Researcher: How does this 70-residue minibinder sit on its target, a DUF35 domain-containing protein from Pseudomonadota?

Target: MTVIRPSDEYLEQPYYRHLAEGTLHLNCCNDCGAAHHPPSPICPKCRSFNTGWKPASGRATLNSFAEARHAVHPMLGPKVPYVITLVDLEEGVRLVSGIPEGMRFDLKVGMPLECKVIRFDEAFALPYFLPVGEGGA

Starting binder: GRFSLEMYEGVLIVYNENDNPIAPIEADGEGYDEAEEIAREEYGEDYEDDEEYQRARRLAEAIIRKFFYQ

Folding the sequences together gives this model.
Amino acid sequence: MTVIRPSDEYLEQPYYRHLAEGTLHLNCCNDCGAAHHPPSPICPKCRSFNTGWKPASGRATLNSFAEARHAVHPMLGPKVPYVITLVDLEEGVRLVSGIPEGMRFDLKVGMPLECKVIRFDEAFALPYFLPVGEGGA
Amino acid sequence: GRFSLEMYEGVLIVYNENDNPIAPIEADGEGYDEAEEIAREEYGEDYEDDEEYQRARRLAEAIIRKFFYQ
């Protein structure tokens, strides 16, 4: 395996379990409707304890991106150059992601993205966000 | 614009299209001492209102939080 696995924090376990099953889920407040990441036992917006997990739509926009000049962190990828992205999901959650190895896109801030969950083994997957209609078909 | 970045001696540095550093942040989350001077030199006295600077800042902080502050 070429990607370092995340920690086994119990709060993040549902996030990674759903990813390994092929779906992106977000921690959400059942009282106010806010989604948030990282997961929290208390809604950061309204402070309710009534939180759960809901599938994300997979739609996002590109907030920012940068090309790594050399390796920044093992989990971001060992080979350079690679692109690190910050994406805004339509649910109001912001995630750090990237462009899969071997893919290239003409990225522009604000462009629409869609989620593609990529599995690295039976138990581990990460969400990637690609330009709508360009990388997935 | 297009950014690039690197980690150098415990500092994550974002560069703008002109290869000027614009948003250094320590990997431990502490403020970088010269960060205000660097931002002001590139974007002027009102750098905190600059959209490019703010995008670079958000990206750098998100990377640090995700990967260096478990």

Modeller: All structures and outcomes here are computed predictions, not measurements. The binder's first strand pairs with the backbone of target Glu67 and Arg69. Its second helix covers target Phe65, Ala66, Ile84 and Leu86, ending with binder Phe67 and Phe68 around target His73. Substitutions are always in the binder, and each variant is compared with the template, the best design so far.

Researcher: Is Phe3Val with Leu12Phe favourable or unfavourable?

Modeller: Strongly unfavourable for predicted binding. In the template, binder Phe3 rests on target Ala66, while Leu12, on the second strand, grazes target Val72. The variant cannot be placed reliably, so neither substitution can be singled out.

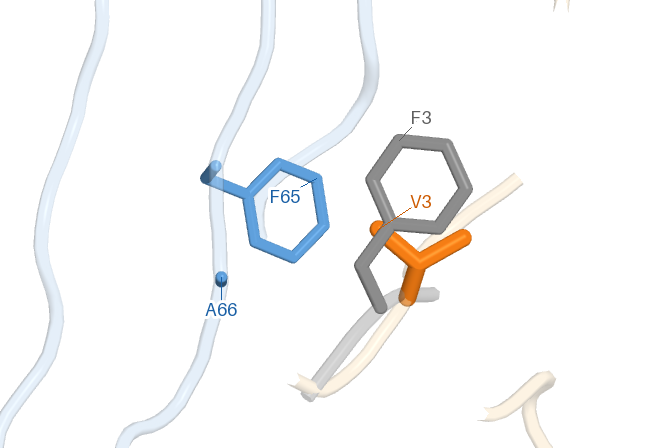
Phe3Val beside target Phe65 and Ala66, with the old side chain gray, the new one orange and target residues blue. Each close-up shows one of several predicted models, with close polar atoms joined by dashes; some don't hold up in repeat predictions, and the text doesn't count them.

Researcher: Are Leu59Tyr and Phe68Ala tolerated?

Modeller: No, much predicted affinity is lost, and the docking becomes uncertain. Binder Leu59 lies against target Phe65 and Ala66, and binder Phe68 against target Val72 and His73. Tyrosine may crowd the first patch, while alanine may leave the second uncovered.

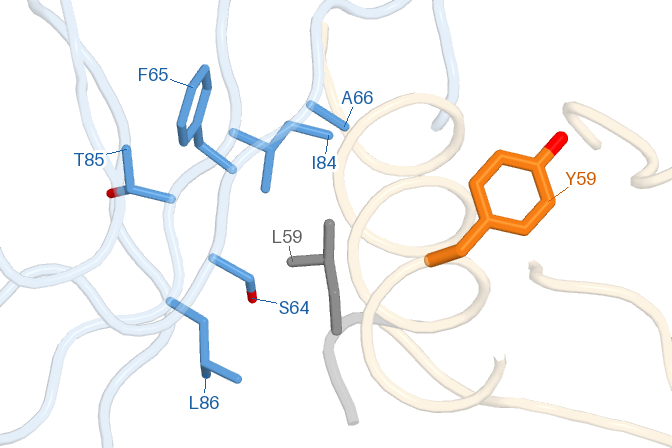
Leu59Tyr overlaid on the template's pose, near target Phe65, Ala66, Ile84 and Leu86.

Researcher: Rate Phe3Leu with Lys66Gln as positive, negative or null.

Modeller: Strongly positive for predicted affinity, and this becomes the template. Binder Leu3 keeps phenylalanine's contacts with target Ala66 and Glu67. On the helix, Lys66 hydrogen-bonds to target Tyr16, whereas Gln66 nestles against target His37 and Val96 and bonds to the latter's backbone. That neutral amide plausibly anchors the helix, though leucine may contribute too.

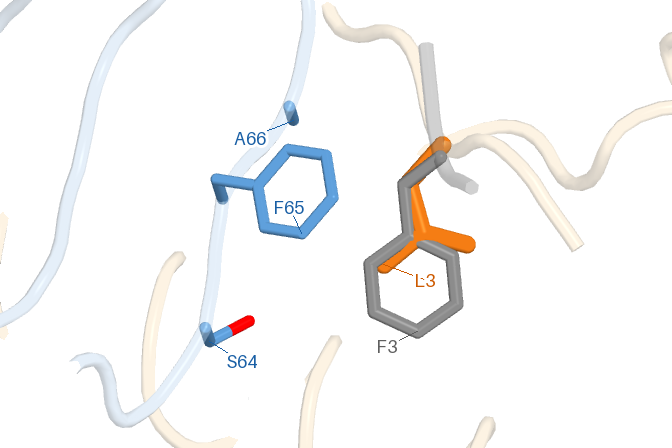
Phe3Leu beside target Ser64, Phe65 and Ala66.

Researcher: Do Arg55Asn, Leu59Val and Phe68Gln together strengthen, weaken or preserve binding?

Modeller: They weaken it greatly, by this prediction, leaving no dependable placement. Binder Arg55 contacts target Ser64 and Val109, while binder Leu59 and Phe68 cover largely hydrophobic surface. Shorter or more polar replacements probably thin the packing along the helix.

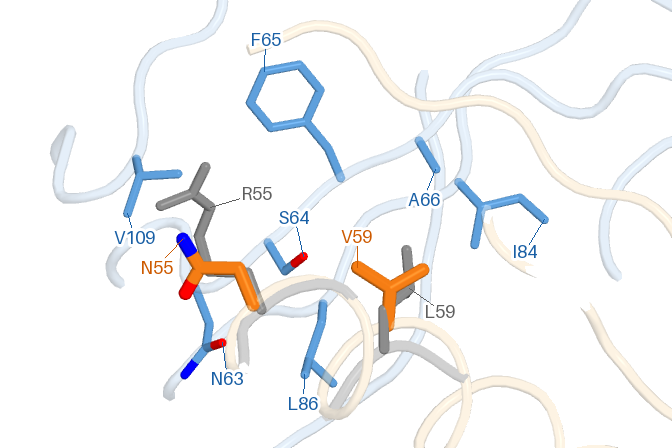
Leu59Val and Arg55Asn overlaid on the template's pose, near target Ser64, Phe65, Ala66 and Val109.

Researcher: Are Leu5Ala, Tyr8Asp and Glu26Asn favourable or unfavourable?

Modeller: Favourable in the prediction, and all three carry forward. Binder Ala5 gives up leucine's packing against target Ala66, Ala68 and Ile84 but keeps the backbone bonds to target Glu67 and Arg69. The other two strand positions have no lasting target contact before or after. The leucine seems dispensable, but the contacts don't explain the gain.

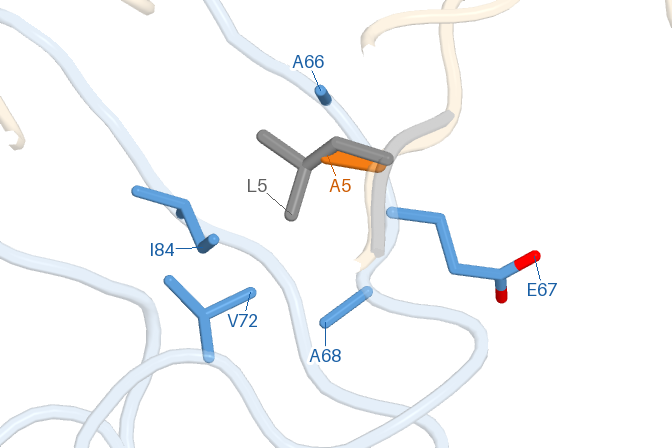
Leu5Ala beside target Ala66, Glu67, Ala68 and Ile84.

Researcher: Is Ala5Asp with Leu59Ile tolerated?

Modeller: No, predicted affinity falls steeply, with no clear binding arrangement. Aspartate would bring charge near target Ala68 and Ile84, and isoleucine, branched close to its backbone, may fit target Phe65 and Ala66 poorly.

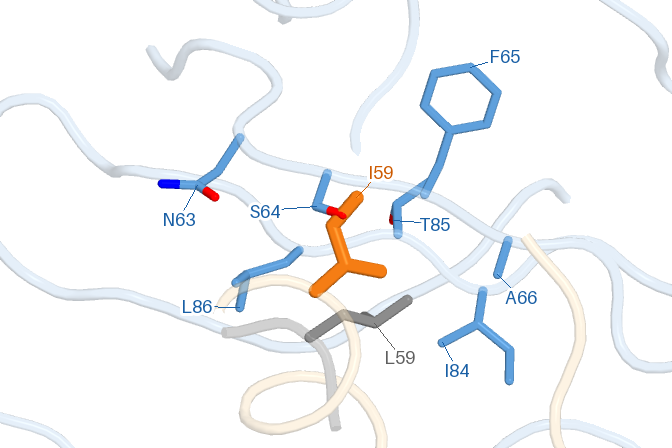
Leu59Ile overlaid on the template's pose, near target Phe65, Ala66 and Leu86.

Researcher: How would you rate Arg58Tyr with Arg65Leu?

Modeller: Strongly negative, as modelled. Binder Arg58 hydrogen-bonds to target Asn63 despite the nearby positive charge of target Arg94, and binder Arg65 brushes target His37 and Pro38. Losing that bond might outweigh any relief from repulsion, but the variant's position is too uncertain to tell.

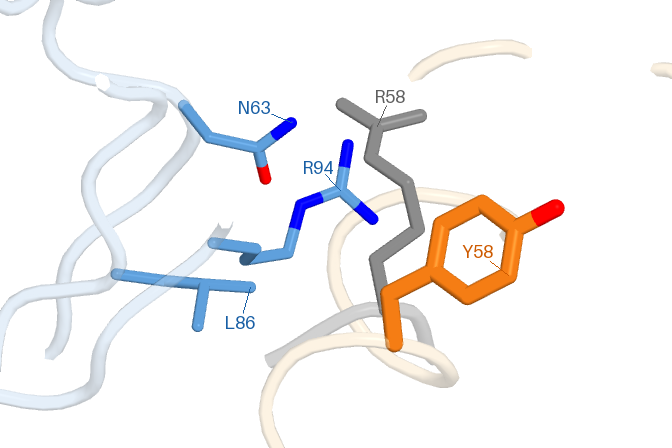
Arg58Tyr beside target Asn63, Leu86 and Arg94.

Researcher: What is your estimate for Ser4Asp with Glu6Asp?

Modeller: Much weaker predicted binding, without a trustworthy pose. On the pairing strand, Ser4 lightly touches the target, while Glu6 lies along target Arg69 and hydrogen-bonds to target His70. The shorter Asp6 may not reach, and aspartate generally suits strands poorly.

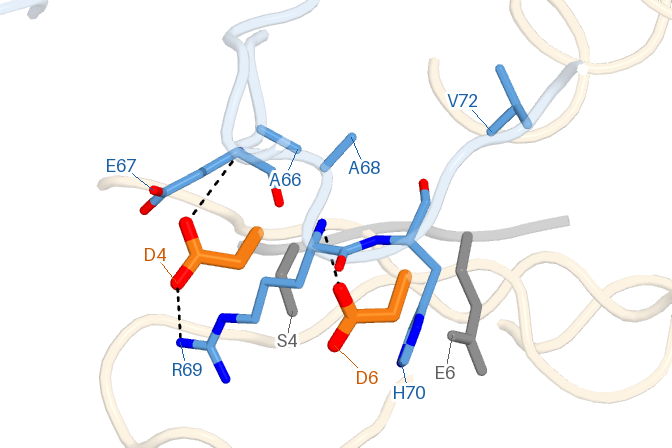
Ser4Asp and Glu6Asp beside target Glu67, Arg69 and His70.

Researcher: Is Leu3Lys with Glu6Asp favourable or unfavourable?

Modeller: Very unfavourable for computed binding. Binder Lys3 loses the packing on target Ala66 and the backbone bond to target Glu67. Binder Asp6 leaves target Arg69 and His70, only skimming target Val72. Binder Ala5 also loses its bond to target Arg69, suggesting that the strand is peeling away.

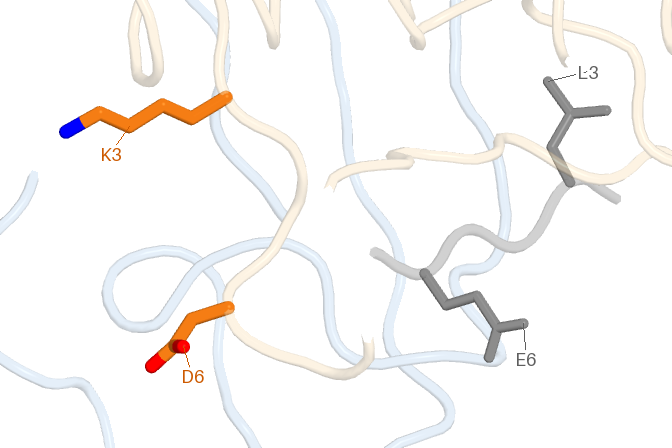
Leu3Lys and Glu6Asp, with the template binder overlaid on the variant's pose.

Researcher: Are Arg58Ile and Phe67Met tolerated?

Modeller: No, modelled affinity drops sharply. Binder Ile58 cannot make arginine's hydrogen bond to target Asn63. Binder Met67 still meets target His73, Met75 and Leu76 but misses target Val96, which the ring reaches. Either loss could matter.

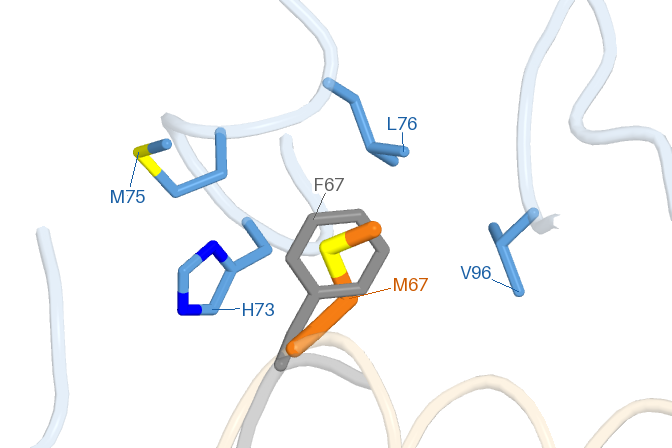
Phe67Met beside target His73, Met75, Leu76 and Val96.

Researcher: Is Ser4Lys with Gln66Glu positive, negative or null?

Modeller: Strongly negative, by prediction. Binder position 4 touches the target only faintly either way. Binder Glu66 stays against target Val96 but loses the backbone bond, probably because a carboxylate lacks the amide's hydrogen donor. The bond from binder Arg55 to target Ser64 also disappears.

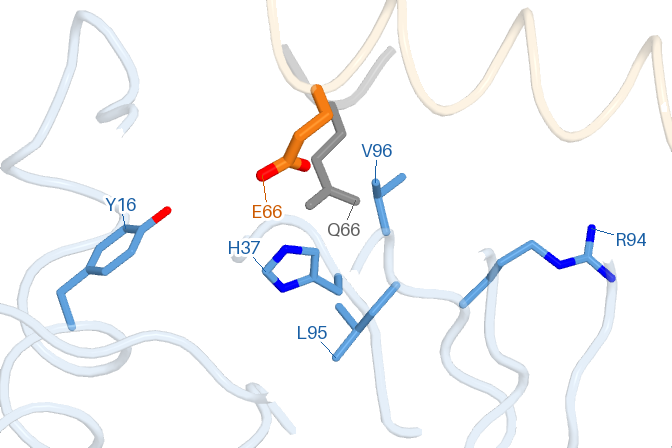
Gln66Glu beside target Tyr16, His37 and Val96.

Researcher: Would Gln66Arg with Phe67Tyr strengthen, weaken or preserve binding?

Modeller: Weaken it, by this prediction. Binder Tyr67 keeps phenylalanine's partners. Binder Arg66 exchanges target Val96 for a salt bridge with target Glu12 and a hydrogen bond to target Tyr16. These may not repay the lost anchor, though tyrosine's hydroxyl could also carry a cost.

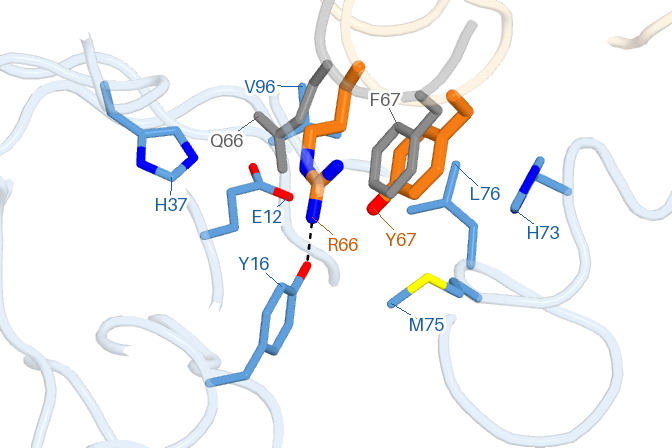
Phe67Tyr and Gln66Arg beside target Glu12, Tyr16, His73 and Val96.

Researcher: Are Leu3Val and Phe67Leu favourable or unfavourable?

Modeller: Highly unfavourable in the prediction, with the docking unresolved. Both stay hydrophobic but shrink, so valine may cover target Ala66 less well, and leucine may fail to span target His73, Met75, Leu76 and Val96.

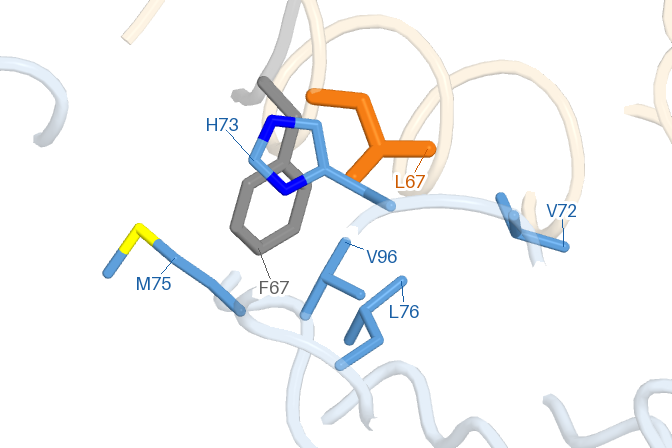
Phe67Leu overlaid on the template's pose, near target His73, Met75, Leu76 and Val96.

Researcher: Is Glu17Asp with Pro24Ala tolerated?

Modeller: Yes, predicted affinity even improves, and both join the template. Binder position 17 is in a loop and 24 in the third strand. Neither steadily touches the target before or after, so contacts offer no explanation. Replacing proline restores a backbone NH, which might steady the binder's sheet.

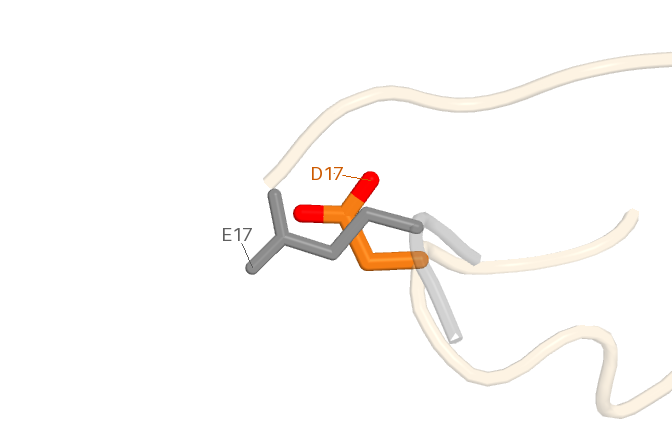
Glu17Asp, with no target residue close enough to be drawn.

Researcher: Rate Ala5Gln, Glu6Pro and Gln66Phe together.

Modeller: Strongly negative for expected affinity, and no reliable complex emerges. Proline could distort the strand beside binder Ala5's backbone bonds, where glutamine also adds polar bulk. Neither binder Pro6 nor Phe66 can supply the existing side-chain bonds to target His70 and Val96.

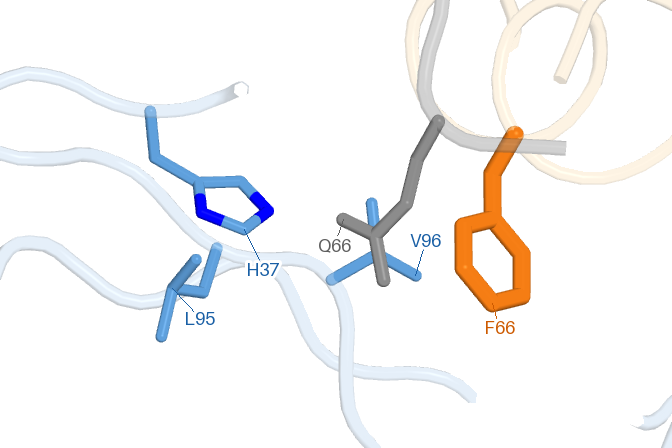
Gln66Phe beside target His37, Leu95 and Val96.

Researcher: What is your estimate for Ser4Arg with Gln66Phe?

Modeller: Far weaker predicted binding. In this template, binder Ser4 hydrogen-bonds to target Arg69, whereas arginine puts a like charge there. Repulsion may explain why binder Ala5 and Glu6 lose their bonds to target Arg69 and His70. Binder Phe66 touches target Val96 without bonding to it.

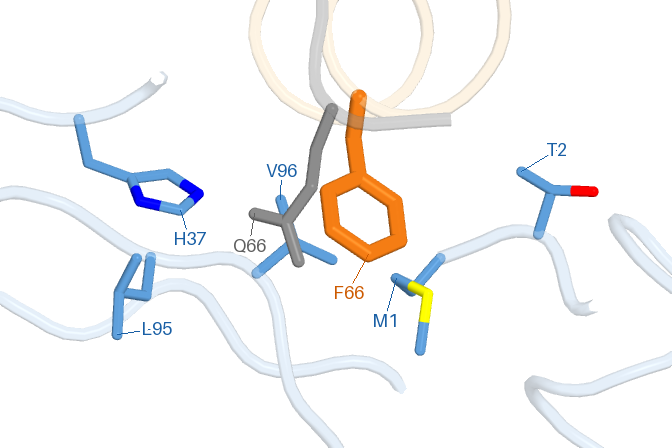
Gln66Phe beside target Met1, Thr2, His37 and Val96.

Researcher: Is Ser4Thr with Gln66Lys favourable or unfavourable?

Modeller: Unfavourable, as computed. Binder Thr4 retains a hydroxyl and the bond to target Arg69. Binder Lys66 loses the backbone bond to target Val96, and binder Ile63 and Phe67 lose contact with that valine. Lysine looks the likelier cause, though it is not changed alone.

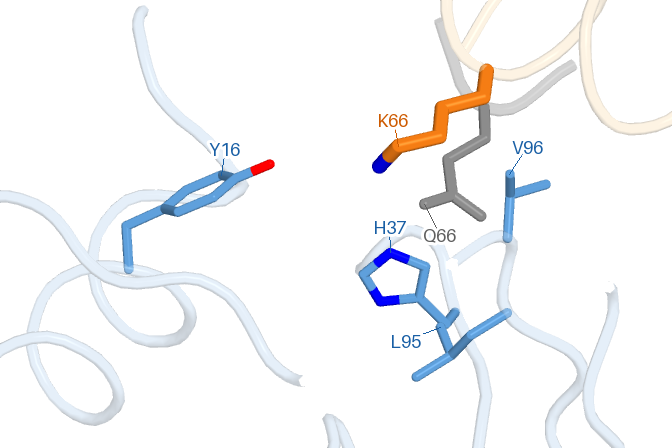
Gln66Lys beside target Tyr16, His37 and Val96.

Researcher: Which design is best overall?

Modeller: The one combining Phe3Leu, Leu5Ala, Tyr8Asp, Glu17Asp, Pro24Ala, Glu26Asn and Lys66Gln, which is predicted to bind far better than the start, with a confidently modelled interface.

Final binder: GRLSAEMDEGVLIVYNDNDNPIAAINADGEGYDEAEEIAREEYGEDYEDDEEYQRARRLAEAIIRQFFYQ

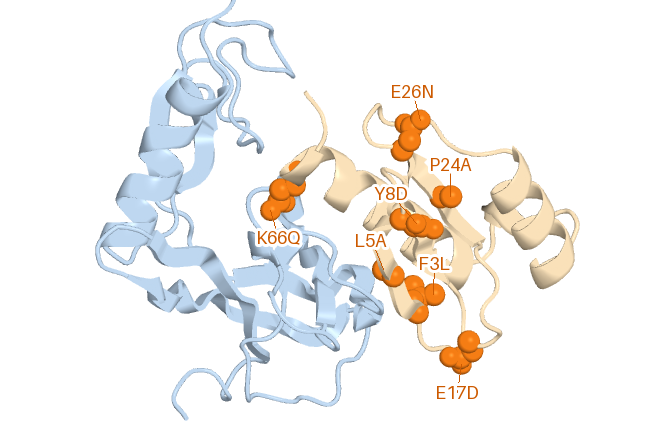
The final complex, with the target pale blue, the binder pale orange and side chains that differ from the start as orange spheres.

Researcher: What does this target want from a binder?

Modeller: The predictions favour a strand paired with target Glu67 and Arg69. Along it, they favour binder Leu3 over target Ala66, a small hydroxyl side chain at 4 for target Arg69, alanine at 5, and glutamate at 6 reaching target His70.

On the binder's helix, they favour Arg55 and Arg58 beside target Ser64 and Asn63, Leu59 and Ile63 on the hydrophobic patch, an amide at 66 bonding to target Val96's backbone, and phenylalanines at 67 and 68 around target His73.

They disfavour charge at binder positions 3 to 5, aspartate or proline at 6, reshaping Leu59, replacing Arg58 or Gln66, and shrinking those two rings. Because the substitutions always come in groups, each single-position preference remains an inference.